# Shaping a nanobody against an excisionase-family protein

The starting design is a nanobody that lays its three binding loops, CDR1, CDR2 and CDR3, across a largely helical surface. Its target is an excisionase-family DNA-binding domain protein from Rhodothermus marinus. All structures and outcomes here are computed, not measured, and real binding may differ.

Target sequence: MLKAEKEQRLDPLLLTPREVCALLRIGRTTLWELRRRGLLRAVYVGRSPRFRREDVEQLVERLAVKSPIE

Starting nanobody: QVQLQESGGGLVQAGGSLRLSCAASRSAEDIVIWNWYRQPPGMQRELVATIYSWGKTNYADSVKGRFTISRDRARNTVYLQMNSLKPEDTGVYYCNAGQIDPITGGLISYWGQGTQVTVSS

The predicted pose of the binder on its target:
Amino acid sequence: MLKAEKEQRLDPLLLTPREVCALLRIGRTTLWELRRRGLLRAVYVGRSPRFRREDVEQLVERLAVKSPIE
Amino acid sequence: QVQLQESGGGLVQAGGSLRLSCAASRSAEDIVIWNWYRQPPGMQRELVATIYSWGKTNYADSVKGRFTISRDRARNTVYLQMNSLKPEDTGVYYCNAGQIDPITGGLISYWGQGTQVTVSS
Repeated sequence: MLKAEKEQRLDPLLLTPREVCALLRIGRTTLWELRRRGLLRAVYVGRSPRFRREDVEQLVERLAVKSPIE
Repeated sequence: QVQLQESGGGLVQAGGSLRLSCAASRSAEDIVIWNWYRQPPGMQRELVATIYSWGKTNYADSVKGRFTISRDRARNTVYLQMNSLKPEDTGVYYCNAGQIDPITGGLISYWGQGTQVTVSS
């Protein structure tokens, strides 16, 4: 049997707006502002916005780098 | 506004362990990222460990395998378990928390006052 070192990855999760707010610890108004500013991009399932979990997590990581402690 | 209180620092011999705690005041539910920084004597403050609200952690190379950051959601407290301590780990350790700013979309940062860790050889 071929034993390739393979990292099993689940399909990227699409998060609802409620799930994004829970993960980011924000309210819906703040989520709207993040979208309006282009900091987070929605993918649509029909009329329903969804968000890639990877994009949501990367947003926080980028904010932490861009706002160095002083 | 969030106020942070560190505790658990002290004097310990090399090879020993300490656990630092960082308790948040009320209004901590908006925190998306927690950090521990340290400032060794006469040196710049440096990032030691990070935990995100979704549980991912990151560590400075100098502490990997020896330090563990964790969070107690029920107590609004973040811990830094420090094992196999070395004299070079001596410094003031600061708790830091970040909140997404609802006005700007940036990050609002909160700091504790620091706790001294001294590791003797």

Residues are numbered sequentially along each chain, without an antibody numbering scheme. In CDR1, Val32 rests on the target's Leu24 and Val60. CDR2 reaches from the target's Leu23 and Arg25 to its Glu57 and Glu61, while CDR3 spans the target's Ile26, Thr30, Arg37, Leu63 and Ala64. The framework residues Tyr37 and Trp111 meet the target's Ile69.

Each candidate edits the nanobody and is compared with the working design, the best one so far.

## The rim at target Leu63 and Ala64

Gly106Ile replaces a CDR3 glycine that only grazes the target's Leu63. If this edit goes ahead, the working design is predicted to remain the better binder, so it stays. The isoleucine finds no stable partner. Despite small gains elsewhere, the binder's Ile103 loses its backbone hydrogen bond to target Arg37, suggesting that the branched side chain disturbs the loop.

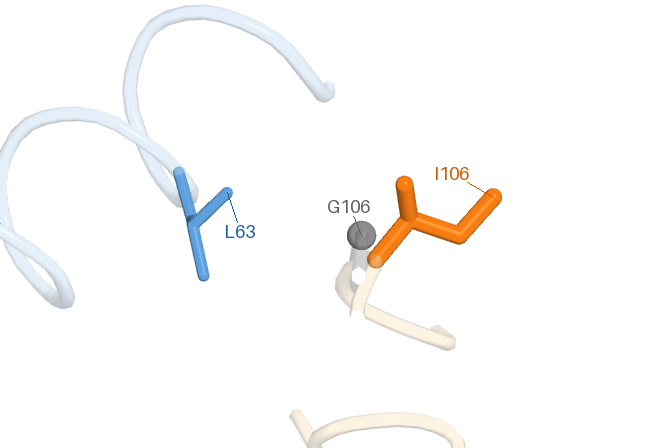
Gly106Ile beside target Leu63, with the old side chain gray, the new one orange and target residues blue, as in all close-ups. Here and below, any dashes link polar atoms that lie close in one sampled model; only those that persist from model to model count as bonds in the text.

Ile33Thr changes a CDR1 residue in light contact with the target's Ala64. The edit weakens predicted binding and is dropped. Threonine makes no lasting target contact. Isoleucine may help support the neighboring loops, but the contacts alone do not explain the loss.

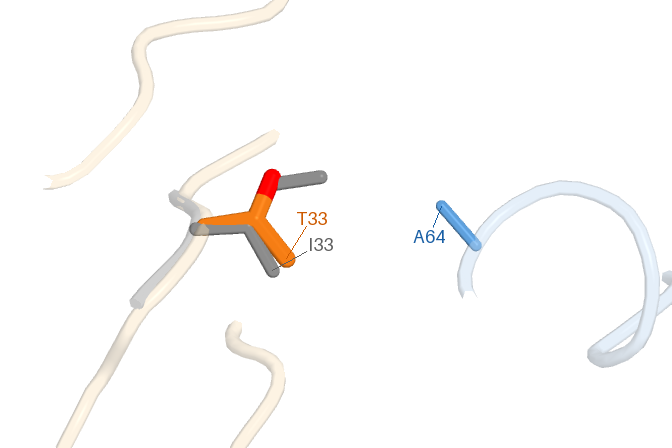
Ile33Thr near target Ala64.

## The helical faces under CDR2 and CDR3

Tyr52Arg replaces a CDR2 ring that lies against the target's Val60 and Glu61. Provided this edit is present, the binder's hold is expected to tighten, and the candidate becomes the working design. Arg52 forms a salt bridge with Glu61, displacing the one made by the binder's Lys56. Arginine's long, positively charged side chain probably pairs with this acid better than the earlier arrangement does.

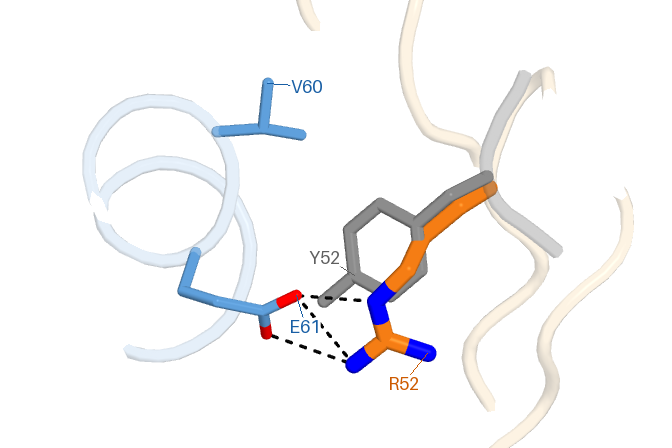
Tyr52Arg with target Val60 and Glu61.

Gly105Leu adds a side chain where CDR3 just brushes the target's Leu34 and Leu39. With this edit, the working design is predicted to be outperformed, and Leu105 is carried forward. It nestles against the target's Glu33, Leu34, Arg37 and Leu39. The likely benefit is burial of a patch, formed by two leucines and the stems of two charged residues, that glycine leaves uncovered.

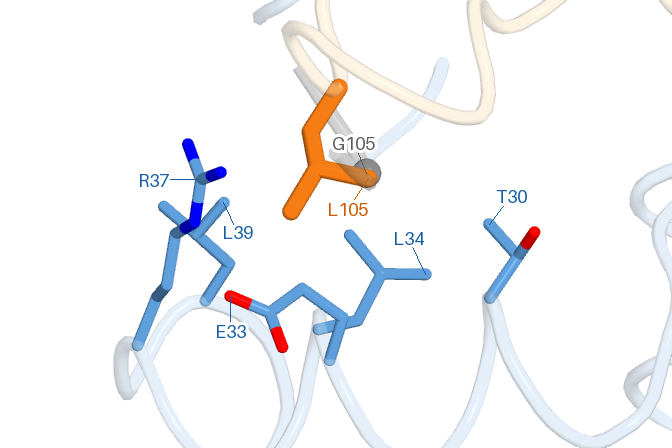
Gly105Leu with target Thr30, Glu33, Leu34, Arg37 and Leu39.

Ile33Tyr/Ser53Gln/Trp54Tyr/Leu105Phe alters all three loops. Ile33 skims the target's Val60 and Ala64, and Ser53 hydrogen-bonds to the backbone of target Leu23 and touches Arg25. Trp54 lies on the target's Leu23, Glu57 and Val60, while Leu105 covers the Leu34 patch. The combination sharply weakens predicted binding and is discarded. No reliable binding arrangement emerges. Three enlarged side chains may crowd the interface, but no single edit can be blamed.

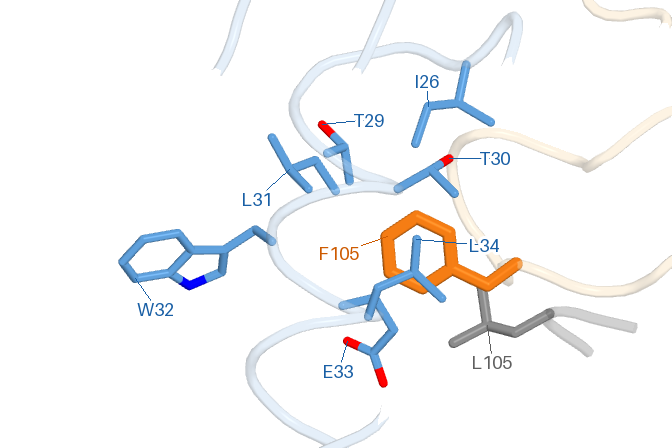
Leu105Phe, with the variant laid onto the earlier design's pose, beside target Ile26, Thr29, Thr30, Leu31, Trp32, Glu33 and Leu34.

Leu107Val shortens a CDR3 side chain that rests on the target's Leu63 and Ala64. With valine here, the modelled hold loosens greatly, so leucine stays. Val107 still meets Leu63 but no longer reaches Ala64. The position appears to need enough nonpolar length to cover both.

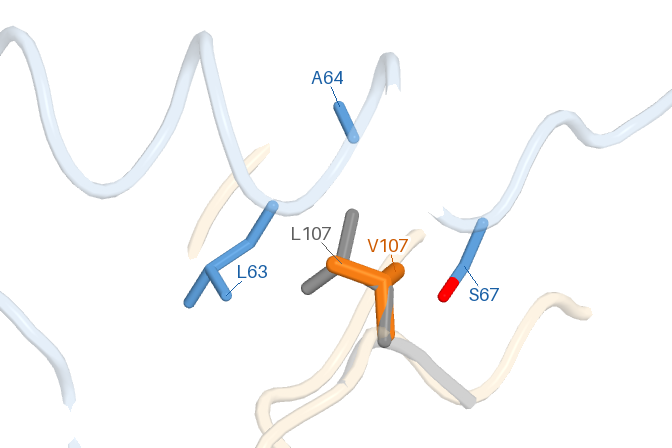
Leu107Val with target Leu63, Ala64 and Ser67.

Val32Ala/Arg52Glu/Ser53Asn/Leu105Val changes the residues that meet, respectively, the target's Leu24 and Val60, its Glu61, its Leu23 backbone and its Leu34 patch. If these edits go ahead, the working design is expected to be by far the better binder, and it is retained. The candidate cannot be placed on the target with confidence. Shrinking two nonpolar side chains and setting an acid opposite Glu61 are plausible causes, though their effects cannot be separated.

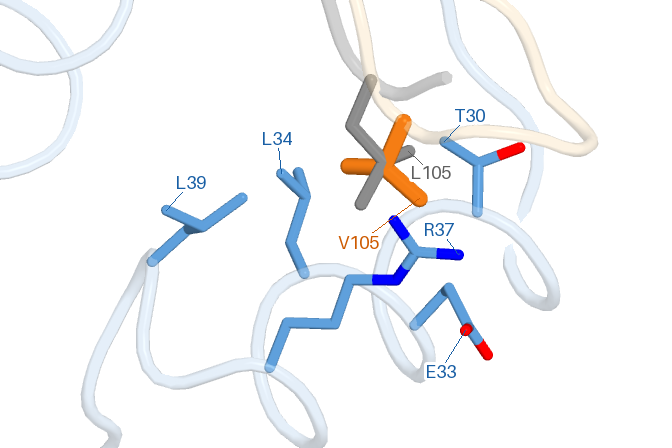
Leu105Val with target Thr30, Glu33, Leu34, Arg37 and Leu39.

Arg52Leu changes the residue that forms the salt bridge with target Glu61. The edit weakens computed binding and is not kept. Leucine settles on the target's Glu57 and Val60, while the binder's Ser53 loses its hydrogen bond and Trp54 shifts from target Val60 toward Leu24. As with tyrosine, packing at this position seems a poor substitute for charge pairing.

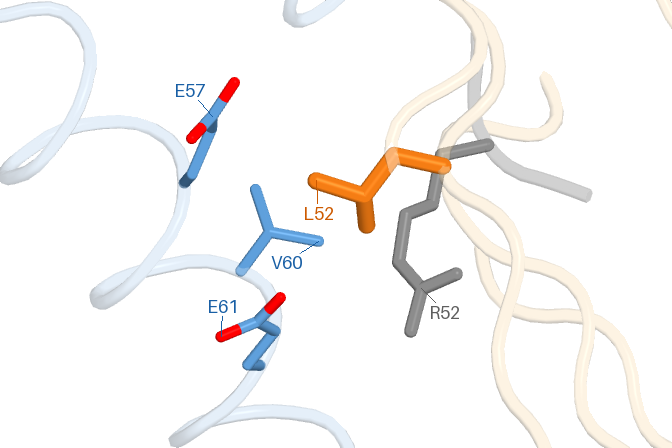
Arg52Leu with target Glu57, Val60 and Glu61.

Leu107Thr puts a small polar residue in place of the leucine on target Leu63 and Ala64. Once it is present, the hold is predicted to loosen markedly, and the edit is rejected. Thr107 hydrogen-bonds to the Leu63 backbone but gives up the packing. Together with valine, it suggests that nonpolar coverage matters more here than an added hydrogen bond.

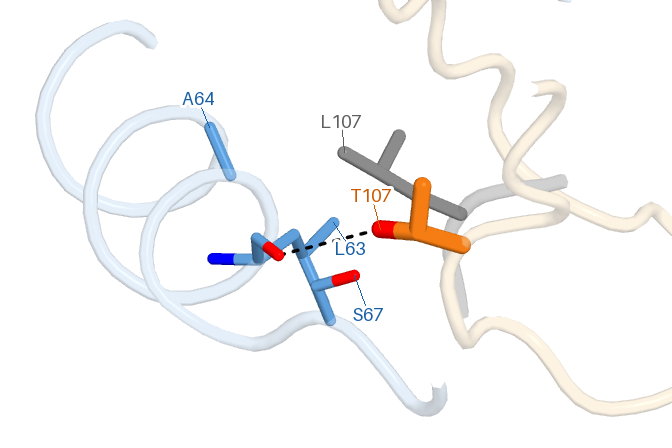
Leu107Thr with target Leu63, Ala64 and Ser67.

Leu105Gln introduces an amide where leucine contacts the target's Glu33, Leu34, Arg37 and Leu39. If it goes ahead, the working design is expected to be roughly matched, so Leu105 remains. Glutamine still lies against Glu33 and Leu34 and hydrogen-bonds to Arg37, and the binder's Ser53 gains a backbone hydrogen bond to target Arg25. These polar contacts may offset the lost packing on Leu39.

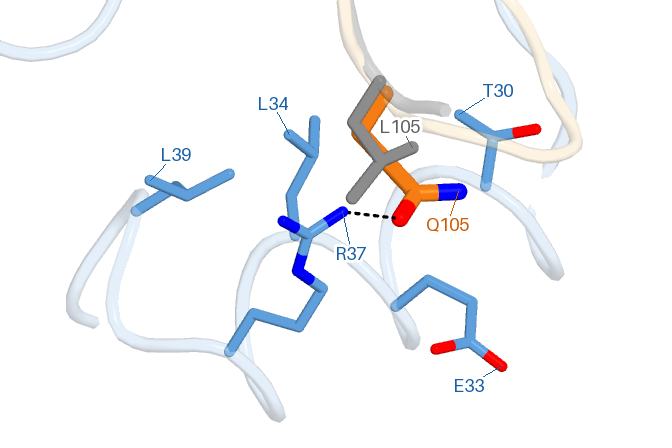
Leu105Gln with target Thr30, Glu33, Leu34, Arg37 and Leu39.

Gly106Glu returns to the glycine at the edge of target Leu63. The edit has little effect on predicted binding and is not adopted. Glutamate makes no persistent target contact. It probably points into solvent, and the loop may accommodate it more easily than isoleucine, which branches close to the backbone.

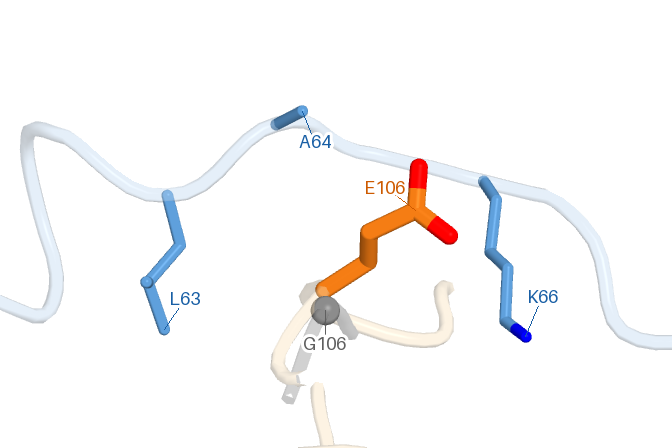
Gly106Glu near target Leu63, Ala64 and Lys66.

## Around the target's Leu23 to Gly27 turn

Asp30Gly/Ile31Pro/Trp34Tyr/Asn58Ser makes three edits in CDR1 and one in CDR2. Asp30 and Ile31 lightly touch the target's Arg25, while Trp34 and Asn58 have no regular target partner. Provided all four edits are present, the hold is expected to tighten, and this becomes the working design.

Pro31 makes a backbone hydrogen bond to Arg25, Gly30 still only grazes it, and Tyr34 and Ser58 remain without steady contacts. The binder's Glu29 loses a salt bridge to Arg25, and Ser53 stops packing against it. Flexible glycine beside rigid proline may reshape CDR1 favorably, but the gain belongs to the set as a whole.

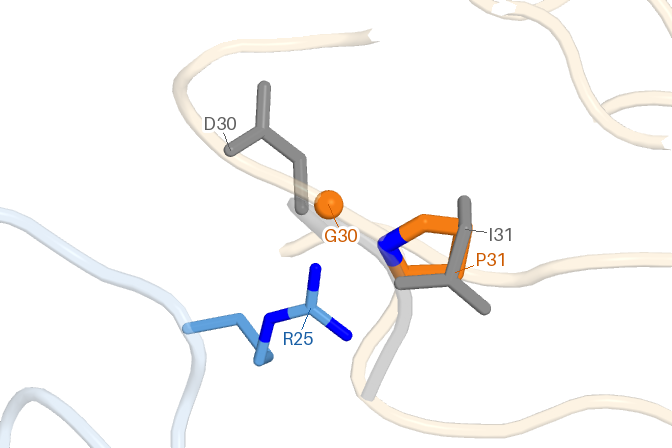
Ile31Pro and Asp30Gly beside target Arg25.

Trp54Arg replaces the CDR2 ring that covers the target's Leu23, Glu57 and Val60 and hydrogen-bonds to Glu57. If this edit goes ahead, the working design is predicted to bind far better than the candidate, so tryptophan stays. No dependable pose is found. Arginine could in principle pair with Glu57, but it probably cannot replace the ring's broad nonpolar face.

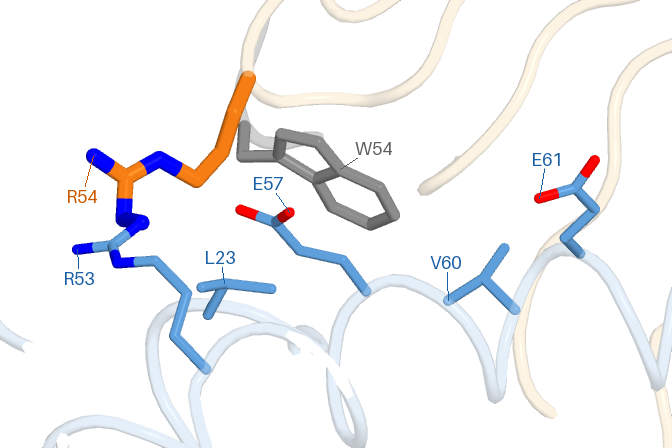
Trp54Arg with target Leu23, Arg53, Glu57, Val60 and Glu61.

Glu29Asp shortens a CDR1 acid that now only skirts the target's Arg25 and Gly27. The edit leaves computed binding about the same, and Glu29 is kept. Aspartate also touches Arg25 only lightly. The charge is conserved and neither residue is closely engaged, which likely explains the tolerance.

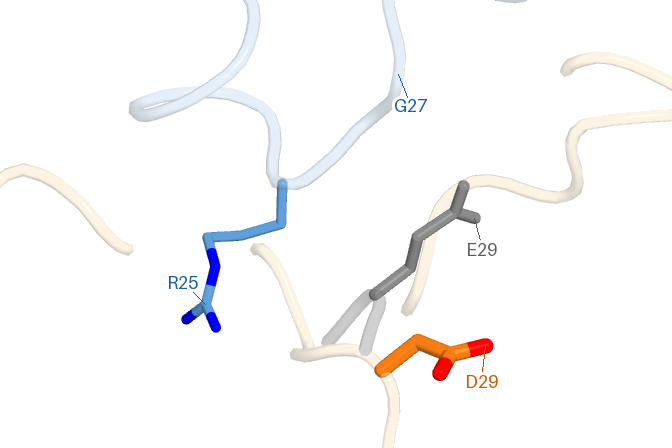
Glu29Asp near target Arg25 and Gly27.

Ile100Asn changes a CDR3 residue seated among the target's Leu24, Ile26 and Leu63. With asparagine present, the hold is expected to loosen severely, and the edit is discarded. Asn100 hydrogen-bonds to the Leu24 backbone and still meets Ile26, but it loses the packing on both leucines. The binder's Ile103 also loses its bond to target Arg37. A polar amide appears ill suited to this hydrophobic cluster.

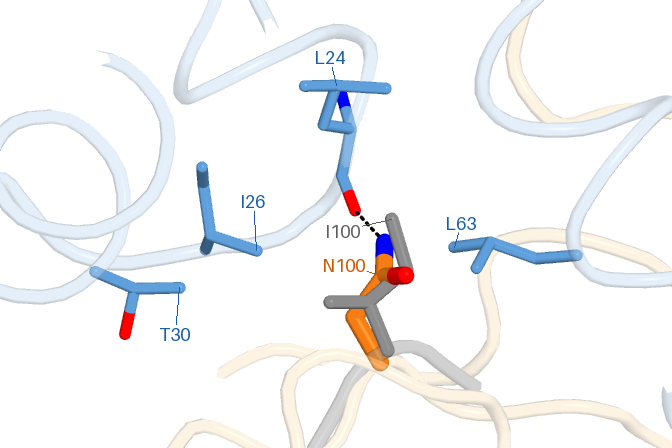
Ile100Asn with target Leu24, Ile26, Thr30 and Leu63.

## The patch at target Leu34 and its surroundings

Leu105Phe, now on its own, enlarges the side chain on the target's Glu33, Leu34, Arg37 and Leu39. If it goes ahead, the working design is predicted to remain the better binder, and Leu105 stays. The ring keeps those contacts and adds target Thr30, yet the hydrogen bond from the binder's Ile103 to Arg37 disappears. The extra bulk probably nudges the loop out of place, so wider contact need not mean a better fit.

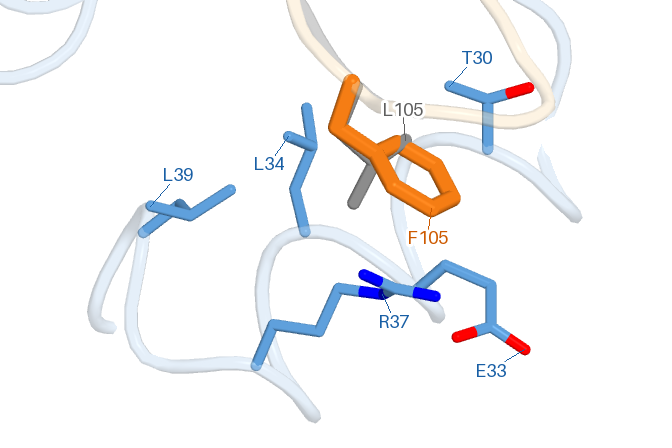
Leu105Phe with target Thr30, Glu33, Leu34, Arg37 and Leu39.

Trp54Arg/Thr104Asp/Leu105Ile/Leu107Phe changes the ring on target Leu23, Glu57 and Val60, a threonine that brushes target Arg37, and the leucines on the target's Leu34 patch and Leu63–Ala64 surface. The combination greatly weakens predicted binding and is dropped. It yields no trustworthy pose. Trp54Arg has that effect alone and may be sufficient here, so little can be inferred about the other edits.

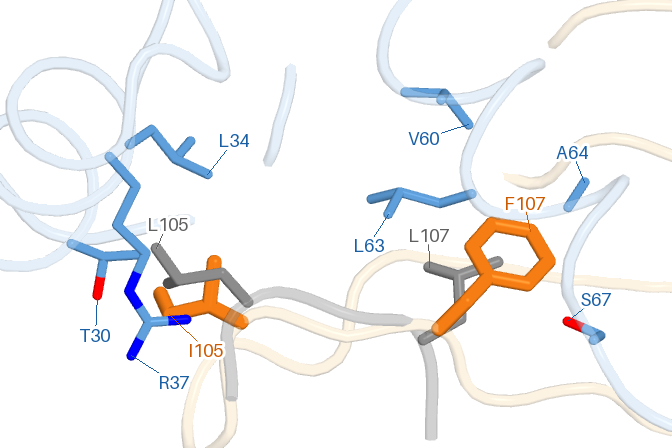
Leu105Ile and Leu107Phe with target Thr30, Leu34, Arg37, Val60, Leu63, Ala64 and Ser67.

## The interface as a whole

The best design carries Tyr52Arg, Gly105Leu and Asp30Gly/Ile31Pro/Trp34Tyr/Asn58Ser. It is predicted to bind far better than the starting nanobody, with a confidently modelled interface.

Final nanobody: QVQLQESGGGLVQAGGSLRLSCAASRSAEGPVIYNWYRQPPGMQRELVATIRSWGKTSYADSVKGRFTISRDRARNTVYLQMNSLKPEDTGVYYCNAGQIDPITLGLISYWGQGTQVTVSS

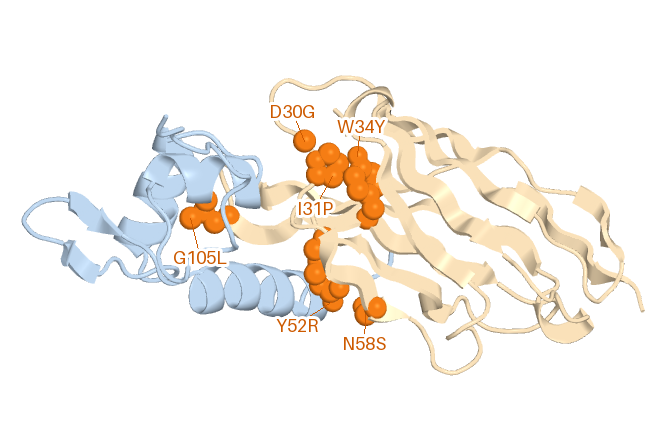
The final complex, with the target pale blue, the binder pale orange and side chains that differ from the start shown as orange spheres.

The predictions favor a binder that covers this target's nonpolar surface with well-fitted side chains: Trp54 on target Leu23 and Val60, Ile100 among target Leu24, Ile26 and Leu63, and Leu107 across target Leu63 and Ala64. The binder's Val32 and its framework contacts with target Ile69 persist, though they are not tested alone.

Around that core, the predictions favor arginine at binder position 52 opposite target Glu61, and a medium-sized leucine or glutamine at 105 against the target's Leu34 and Arg37. Hydrogen bonds from the binder's Pro31, Ser53 and Ile103 to the target's Arg25, Leu23 and Arg37 accompany the best fit. Binder position 29 accepts either acid, and 106 accepts glycine or glutamate.

The edits to avoid, by these predictions, are arginine at 54, a polar residue at 100, a shorter side chain at 107, loss of the positive charge at 52 and threonine at 33. Phenylalanine at 105 and isoleucine at 106 are also disfavored, probably because they unsettle CDR3.